Researcher: What is the target, and where on it does the binder sit?

Modeller: It is an AsnC family transcriptional regulator from Rhodobacterales, possibly one domain of the full protein. The binder is a nanobody, a single antibody domain that makes contact through three loops, CDR1, CDR2 and CDR3. Everything said here about structure and binding is computed, not measured.

Researcher: These are the two starting sequences, each numbered straight along its chain.
Target: MTTCVFIQIRCRPGSTYKVAEEIALREIHSELYSTSGDYDLLMKVYIPEGQDVGKYINDQLLDIDGIERSLTTMTFKVF
Starting nanobody: QVQLQESGGGLVQAGGSLRLSCAASGGTFSILITGWFRQAPGKEREFVAASTWLYGLTYYADSVRGRFTISRDNAKNTVYLEMNSLKPEDTAVYYCAARDFLSGGPSTEKKYDFWGQGTQVTVSS

Co-folded model of the target and the binder:
Amino acid sequence: MTTCVFIQIRCRPGSTYKVAEEIALREIHSELYSTSGDYDLLMKVYIPEGQDVGKYINDQLLDIDGIERSLTTMTFKVF
Amino acid sequence: QVQLQESGGGLVQAGGSLRLSCAASGGTFSILITGWFRQAPGKEREFVAASTWLYGLTYYADSVRGRFTISRDNAKNTVYLEMNSLKPEDTAVYYCAARDFLSGGPSTEKKYDFWGQGTQVTVSS
Repeated sequence: MTTCVFIQIRCRPGSTYKVAEEIALREIHSELYSTSGDYDLLMKVYIPEGQDVGKYINDQLLDIDGIERSLTTMTFKVF
Repeated sequence: QVQLQESGGGLVQAGGSLRLSCAASGGTFSILITGWFRQAPGKEREFVAASTWLYGLTYYADSVRGRFTISRDNAKNTVYLEMNSLKPEDTAVYYCAARDFLSGGPSTEKKYDFWGQGTQVTVSS
């Protein structure tokens, strides 16, 4: 069973659209949105079976310039 | 509505080069990703390459990485596919496609709403 997680991404000012395009070319996200508030992007990802969630997300985002922080929210039950 | 027209296909010998063009018209300001797909006879259509509109970032299928180059000229609303070191297995109808959103990966064919008619590329041995 694949694990679904949500990642909120805060970008440096002026970098949000470039970060969004960087993410868009990776084969990891199912959905990507711009958002208001303390974060700039919301990404939905299905984690491959057998992967460490934290490492998988960090490895995918590590080389994207313009990300200041990210917050990963785990999910437990789909209603 | 966005319309796409491919050109530049033809017959070329193995090891040769071709440059495909995809001219976009009608509502082109909404395009966020342009992609190239290809379909060989008797096979399913497969992803080749994609480019993002704003920053020109690129992504390639493994089978073409290092040989093909996608680029765009936003002033002309045109995306190019330069194909070098062509092989007989590159023979296919090549399609230009576009979409106006970023959700889902670049190789996901059904995420593209706008498609060209295709141009034939034939690589002889």
Which part of the target is the site?

Modeller: Mostly one helix, target residues Y17 to L25, plus the loop after it, R26 to H29, and the strand S30 to L32. It mixes greasy residues (A24, L25) with acidic ones (E21, E22, E27, E31). In the starting model, CDR2 lies along the helix and CDR3 covers the loop and strand. The starting nanobody is the first parent sequence.

Researcher: Take two CDR3 mutations together: S to R at position 103 and S to A at position 107. How does that variant do?

Modeller: Its predicted affinity is much lower, so the parent sequence stays. In the parent, the S103 side chain hydrogen-bonds to the backbone of target L32 and rests against E31. S107 hydrogen-bonds to E27 through both backbone and side chain. The variant isn't placed with confidence, so its new contacts are unknown. Alanine can't make the side-chain bond to E27, which may contribute, but the two mutations aren't separated.

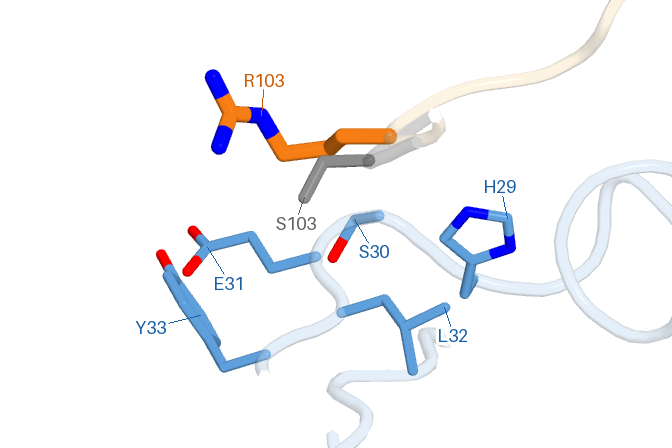
S to R at position 103, with target residues H29 to Y33; old side chain gray, new one orange, target blue. These views use one predicted model apiece and draw its polar contacts as dashes; the text counts only contacts that most of the models share.

Researcher: What about K to Y at position 111, near the end of CDR3?

Modeller: It is favored by the calculation and becomes the parent sequence. Neither the lysine nor the tyrosine has a steady contact with the target, so the contacts don't explain the gain.

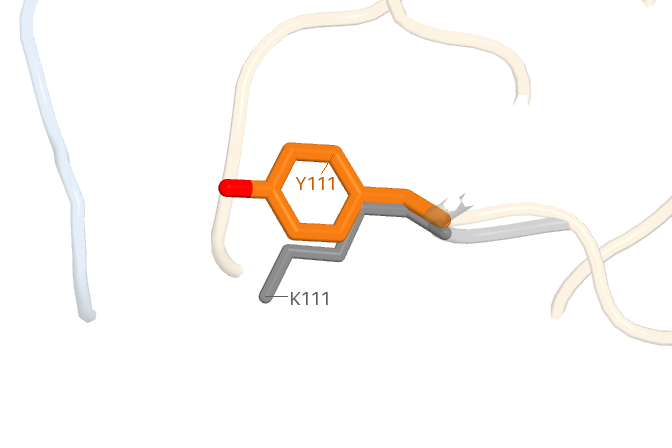
K to Y at position 111, with no target residue close enough to be drawn.

Researcher: Next, three mutations at once: L to I at position 54 in CDR2, and R to I at position 99 and D to A at position 113 in CDR3.

Modeller: This variant is a better predicted binder, and all three mutations carry forward. I54 keeps what L54 had: packing against target Y17 and a backbone hydrogen bond to E21. R99 only grazed A24, and I99 has no steady contact; position 113 has none before or after. Nearby, F101 gains contact with target Y33, while L102 loses A20 and its backbone bond to H29, and S103 loses its packing on E31. That mixed picture doesn't explain the gain, nor show which mutation matters.

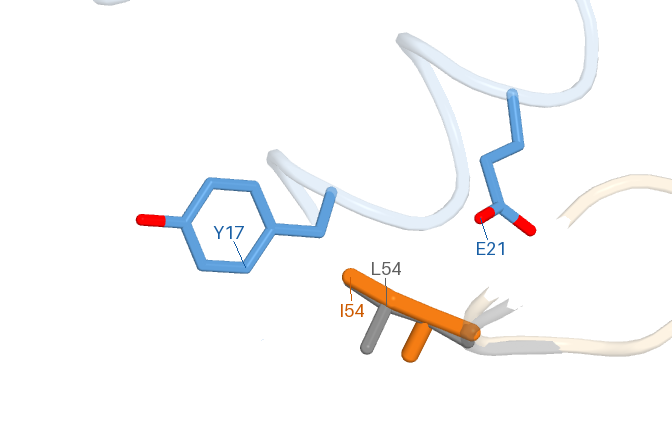
L to I at position 54, beside target residues Y17 and E21.

Researcher: And I to L at position 33 in CDR1, with L to R at position 102 and P to S at position 106 in CDR3?

Modeller: That combination is strongly disfavored by the calculation, and the parent sequence is kept. I33 packs against target A24, L102 against A24 and L32, and P106 against L25 and E27. No confident placement emerges for the variant. One plausible factor is that arginine and serine put polar groups where greasy side chains met greasy target residues, but no single mutation can be blamed.

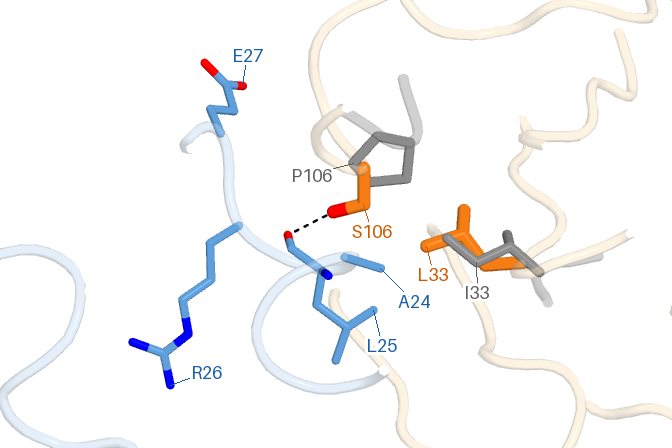
P to S at position 106 and I to L at position 33, near target residues A24 to E27.

Researcher: Now a single mutation in CDR2, Y to F at position 55. It removes only a hydroxyl.

Modeller: It is predicted to weaken binding by a large margin, so Y55 stays. Yet F55 keeps every listed contact: packing on target Y17, K18 and E21, and the backbone hydrogen bond to E21. L57 even gains contact with K18. The hydroxyl is all that was removed, so it probably matters, though the contacts don't show how.

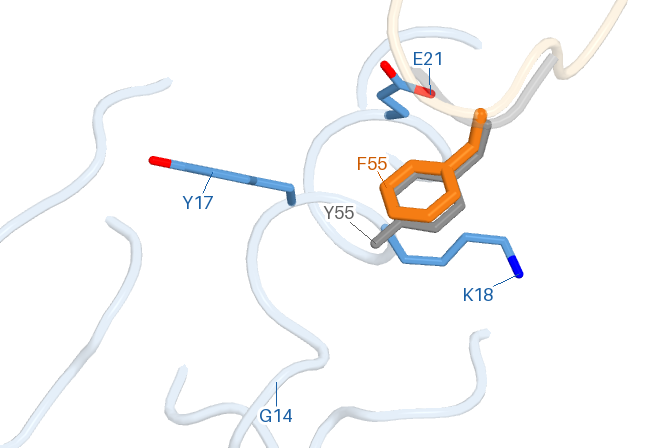
Y to F at position 55, with target residues G14, Y17, K18 and E21.

Researcher: What does T to H at position 52, also in CDR2, do?

Modeller: The variant is a far poorer predicted binder, and the parent sequence stands. T52 hydrogen-bonds to target E21 and packs against E21 and L25. With histidine, the model settles on no reliable arrangement. Histidine can also hydrogen-bond, so its larger size is a likelier problem than lost polarity.

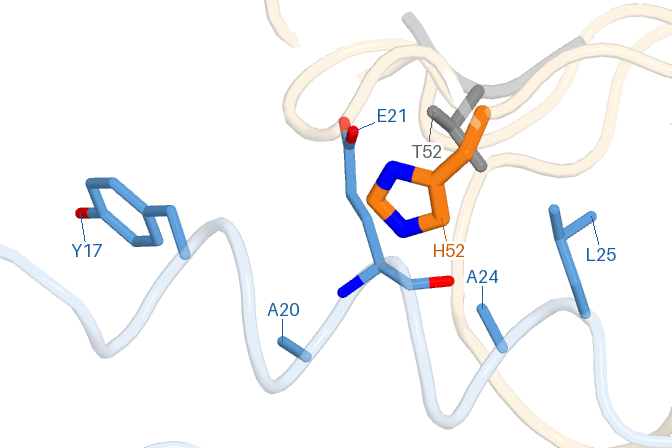
T to H at position 52, laid onto the earlier design's pose, near target residues Y17, A20, E21, A24 and L25.

Researcher: Back to position 55, this time Y to L.

Modeller: Predicted affinity again falls a long way, and the tyrosine is retained. Leucine is greasy but has neither ring nor hydroxyl. The parent's contacts with Y17, K18 and E21 can't be traced into the variant, whose pose is uncertain. The likely loss is tyrosine's mix of aromatic surface and polar group.

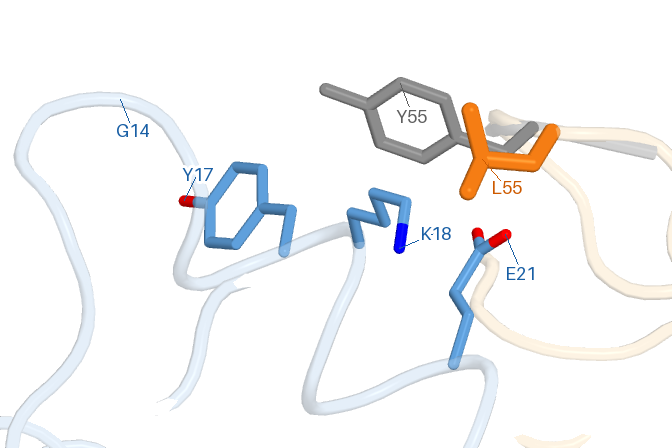
Y to L at position 55, with target residues G14, Y17, K18 and E21.

Researcher: And Y to V at the same position?

Modeller: The calculation disfavors it heavily too, so nothing changes in the parent sequence. Valine is smaller still, and again no dependable pose is found. It probably covers too little of the surface that Y55 shares with Y17 and K18, and it also lacks the hydroxyl.

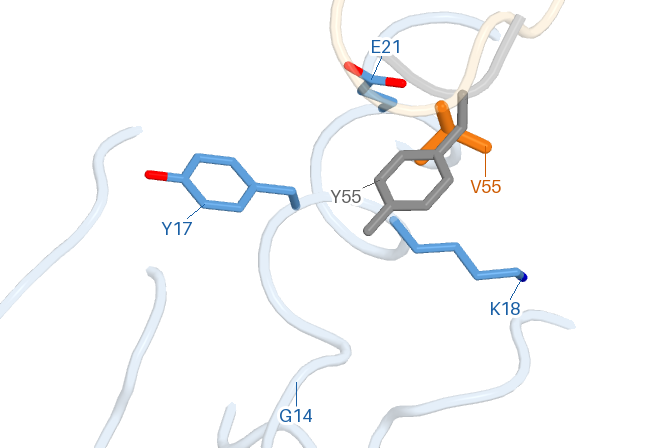
Y to V at position 55, with target residues G14, Y17, K18 and E21.

Researcher: Position 107 changed earlier alongside another residue. What does S to R there do alone? It would put a positive charge near target E27.

Modeller: It is predicted to weaken binding severely, and S107 remains. The serine bonds to E27 through both its backbone and its side chain. The arginine variant has no trustworthy pose. Opposite charge evidently doesn't make up for the change in the model; arginine's bulk may be what disturbs this spot.

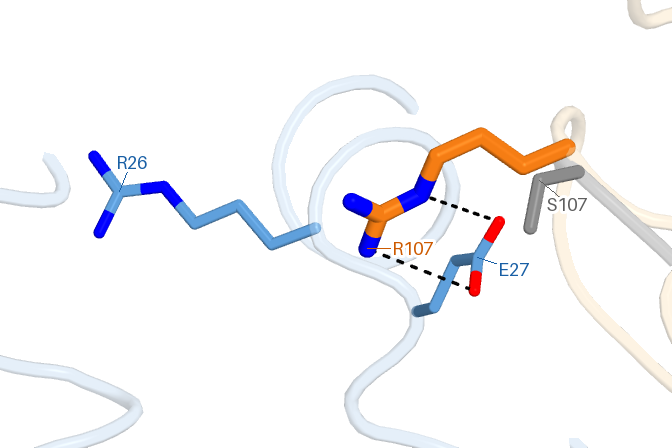
S to R at position 107, near target residues R26 and E27.

Researcher: Consider L to I at position 32 in CDR1 with L to Y at position 102 in CDR3.

Modeller: This pair makes a much poorer predicted binder, so both leucines stay. I32 grazes target E21 just as L32 did. Y102 still packs on A24 but loses the target's own L32, and F101 loses Y33. Tyrosine's bulk and polar hydroxyl may suit the greasy contact at 102 less well, though the pair leaves that unproven.

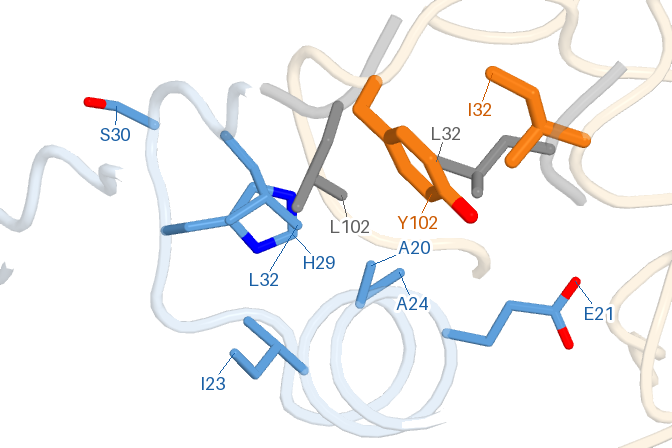
L to Y at position 102 and L to I at position 32, around target residues A20, E21, I23, A24, H29, S30 and L32.

Researcher: Three more together: T to N at position 52 and Y to F at position 59 in CDR2, and L to P at position 102 in CDR3.

Modeller: Predicted affinity is far lower, and none is carried forward. In the parent, T52 bonds to target E21, Y59 packs on L25 and E27 and hydrogen-bonds to E27, and L102 packs on A24 and L32. The variant's pose is unreliable. Phenylalanine has no hydroxyl for a side-chain bond to E27, one possible cost among three changes.

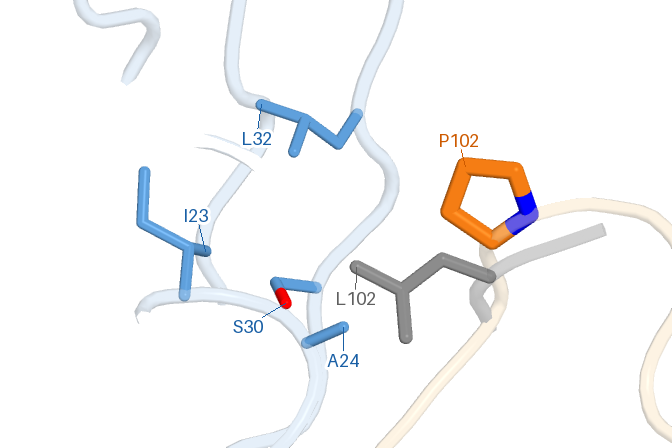
L to P at position 102, laid onto the earlier design's pose, near target residues I23, A24, S30 and L32.

Researcher: How about histidine at three places: I to H at position 54, S to H at position 103 and S to H at position 107?

Modeller: The triple variant is very strongly disfavored by the calculation, leaving the parent sequence in place. I54 packs on target Y17, S103 now only skims H29 and S30, and S107 holds E27. The histidines can't be placed with confidence. Swapping greasy isoleucine for a polar ring may hurt at 54, but the three effects are entangled.

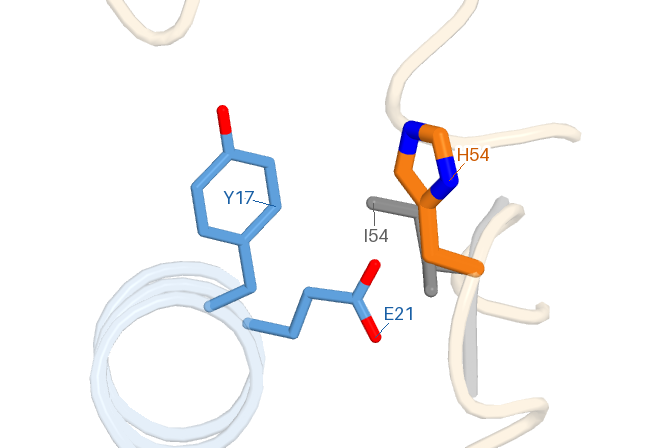
I to H at position 54, beside target residues Y17 and E21.

Researcher: G to Y at position 104, in the middle of CDR3?

Modeller: Alone, it is predicted to weaken binding greatly, so the glycine stays. G104 lies lightly against A24, I28, H29 and S30; Y104 packs on S30. L102 gains A20 and a backbone bond to H29 but loses target L32, and Y59 loses its packing on L25 and E27. A large side chain where there was none probably pushes the neighboring contacts out of place.

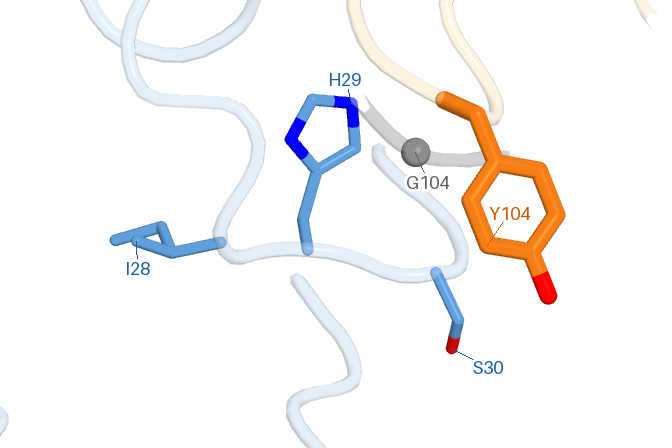
G to Y at position 104, near target residues I28, H29 and S30.

Researcher: Then L to D at position 32 in CDR1, by itself.

Modeller: It is a drastically poorer predicted binder, and L32 is kept. The leucine only brushes target E21, and the aspartate has no steady contact at all. A negative charge near the negative E21 is a reasonable explanation.

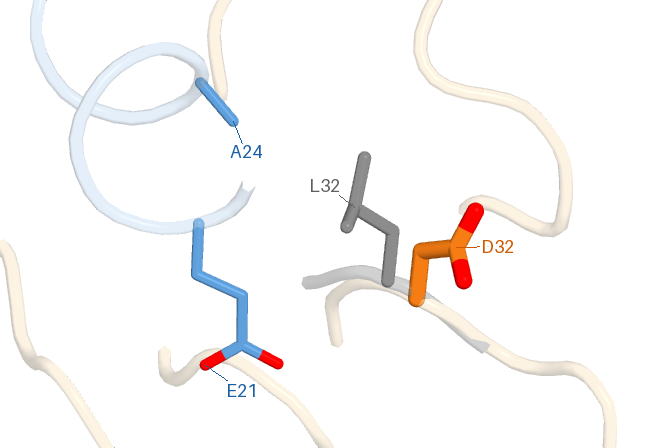
L to D at position 32, near target residues E21 and A24.

Researcher: And L to F at position 32 together with G to F at position 105 in CDR3?

Modeller: Predicted affinity drops steeply, and neither mutation is adopted. F32 gains packing on target E21 and A24, and F105 packs on E27 and I28. But the backbone-to-backbone hydrogen bond between G105 and I28 is no longer seen, nor are Y59's bond to E27, F101's contact with Y33 and L102's with A24. More packing doesn't mean better predicted binding here; the added bulk may disrupt the rest, though which phenylalanine is responsible stays open.

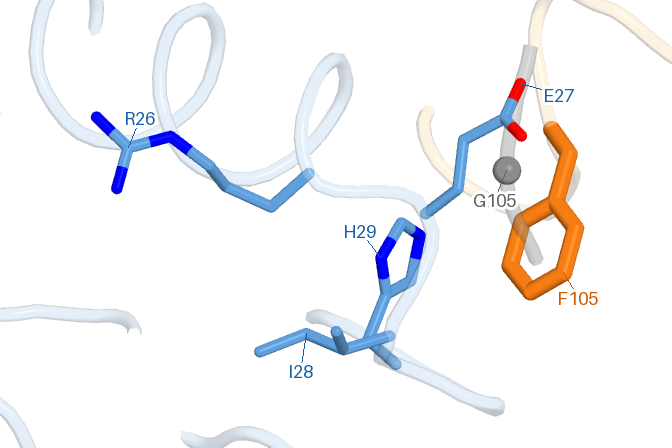
G to F at position 105, near target residues R26 to H29.

Researcher: Three CDR2 mutations: I to G at position 54, Y to H at position 55 and T to Y at position 58.

Modeller: The calculation rejects this variant by a wide margin, so CDR2 stays as it is. I54 and Y55 both pack on target Y17 and make backbone bonds to E21, while T58 barely reaches L25. No settled pose is predicted. Glycine has no side chain to cover Y17, which may be part of the loss.

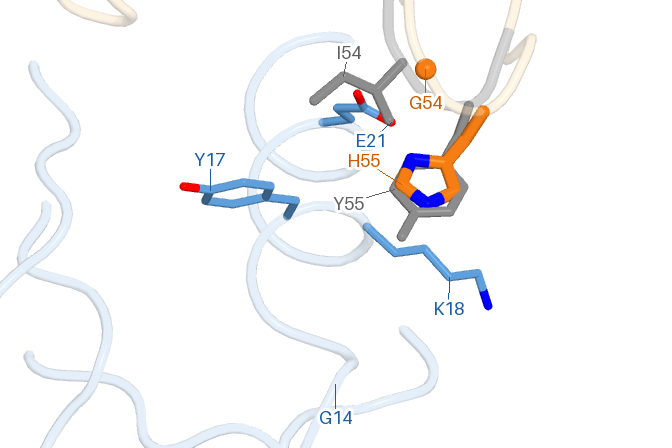
Y to H at position 55 and I to G at position 54, with target residues G14, Y17, K18 and E21.

Researcher: What of F to S at position 29 in CDR1 with W to R at position 53 in CDR2?

Modeller: This variant is predicted to strengthen binding, and both mutations enter the parent sequence. Position 29 has no steady contact before or after. R53 keeps W53's backbone hydrogen bond to target E21, while F101 loses Y33. A positive charge near the acidic E21 and E22 may help, but no new side-chain contact confirms it, and the two mutations aren't separated.

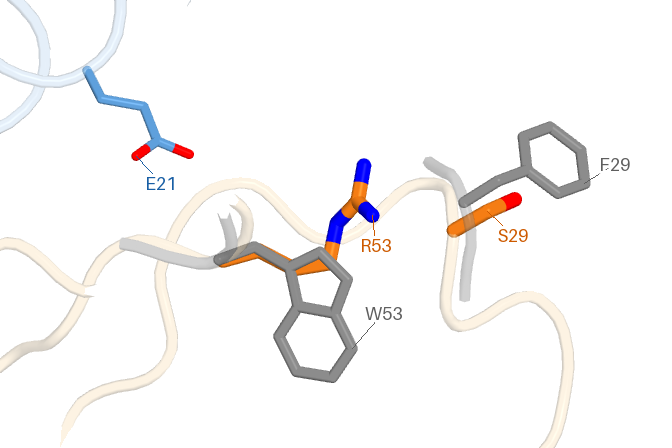
W to R at position 53 and F to S at position 29, near target residue E21.

Researcher: And L to A at position 32, in that new parent?

Modeller: It is predicted to bind far more weakly, so L32 remains. There the leucine packs on target A24; alanine reaches nothing steadily. I33 also loses A24 and L25, and R53 loses its backbone bond to E21, while L102 gains A20, E21 and a backbone bond to H29. Alanine is probably too small to fill the leucine's place.

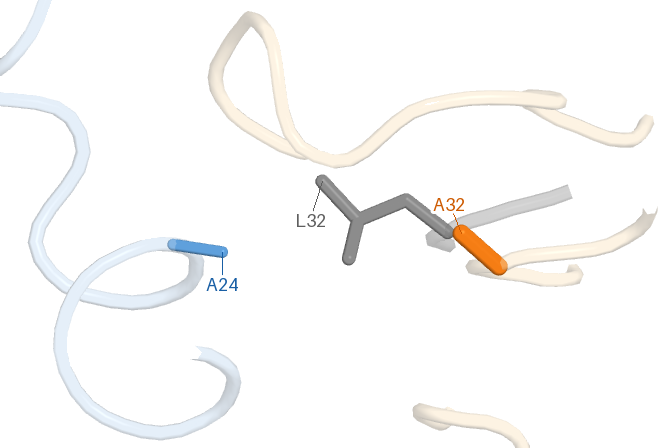
L to A at position 32, near target residue A24.

Researcher: Which sequence is the overall best, then?

Modeller: The parent sequence from the step before, with S29, R53, I54, I99, Y111 and A113. Its predicted affinity is far higher than the starting nanobody's, and its interface is modelled with confidence.
Final nanobody: QVQLQESGGGLVQAGGSLRLSCAASGGTSSILITGWFRQAPGKEREFVAASTRIYGLTYYADSVRGRFTISRDNAKNTVYLEMNSLKPEDTAVYYCAAIDFLSGGPSTEKYYAFWGQGTQVTVSS

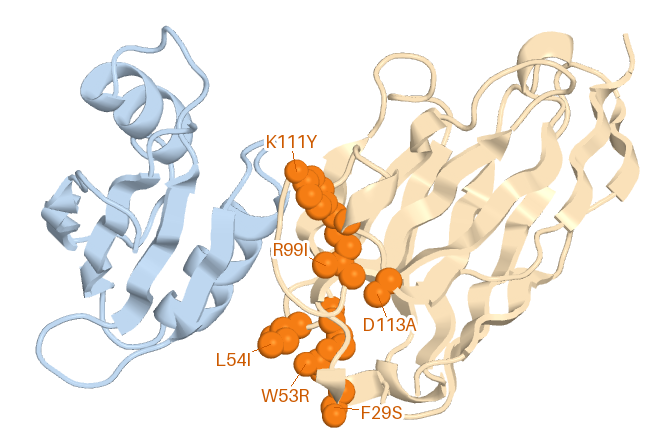
The whole final complex, target pale blue and nanobody pale orange, with the side chains that differ from the start as orange spheres.

Researcher: What does this target want from a binder?

Modeller: The predictions favor a close fit along the helix and the loop after it. In CDR2, keep tyrosine at 55: phenylalanine, leucine and valine each fail alone, so both ring and hydroxyl seem to count. Keep small, polar threonine at 52 to bond with target E21; histidine alone is costly. A greasy residue at 54 suits Y17, with isoleucine and leucine both workable, though polar or missing side chains there were tested only in combinations.

In CDR1, position 32 wants leucine. Aspartate and alanine each fail alone; isoleucine and phenylalanine appear only in losing pairs.

In CDR3, serine at 107 suits E27, and arginine alone does badly despite its opposite charge. Glycine at 104 should stay small. Leucine at 102 and proline at 106 look useful against the greasy patches, but their replacements were never tested alone.

Avoid bulk in the tight parts of CDR3 and negative charge facing E21. Arginine at 53 is a tentative plus, since it came with another mutation. And keep some humility: tyrosine at 111 helps in the predictions without touching the target, so contacts alone don't tell the whole story.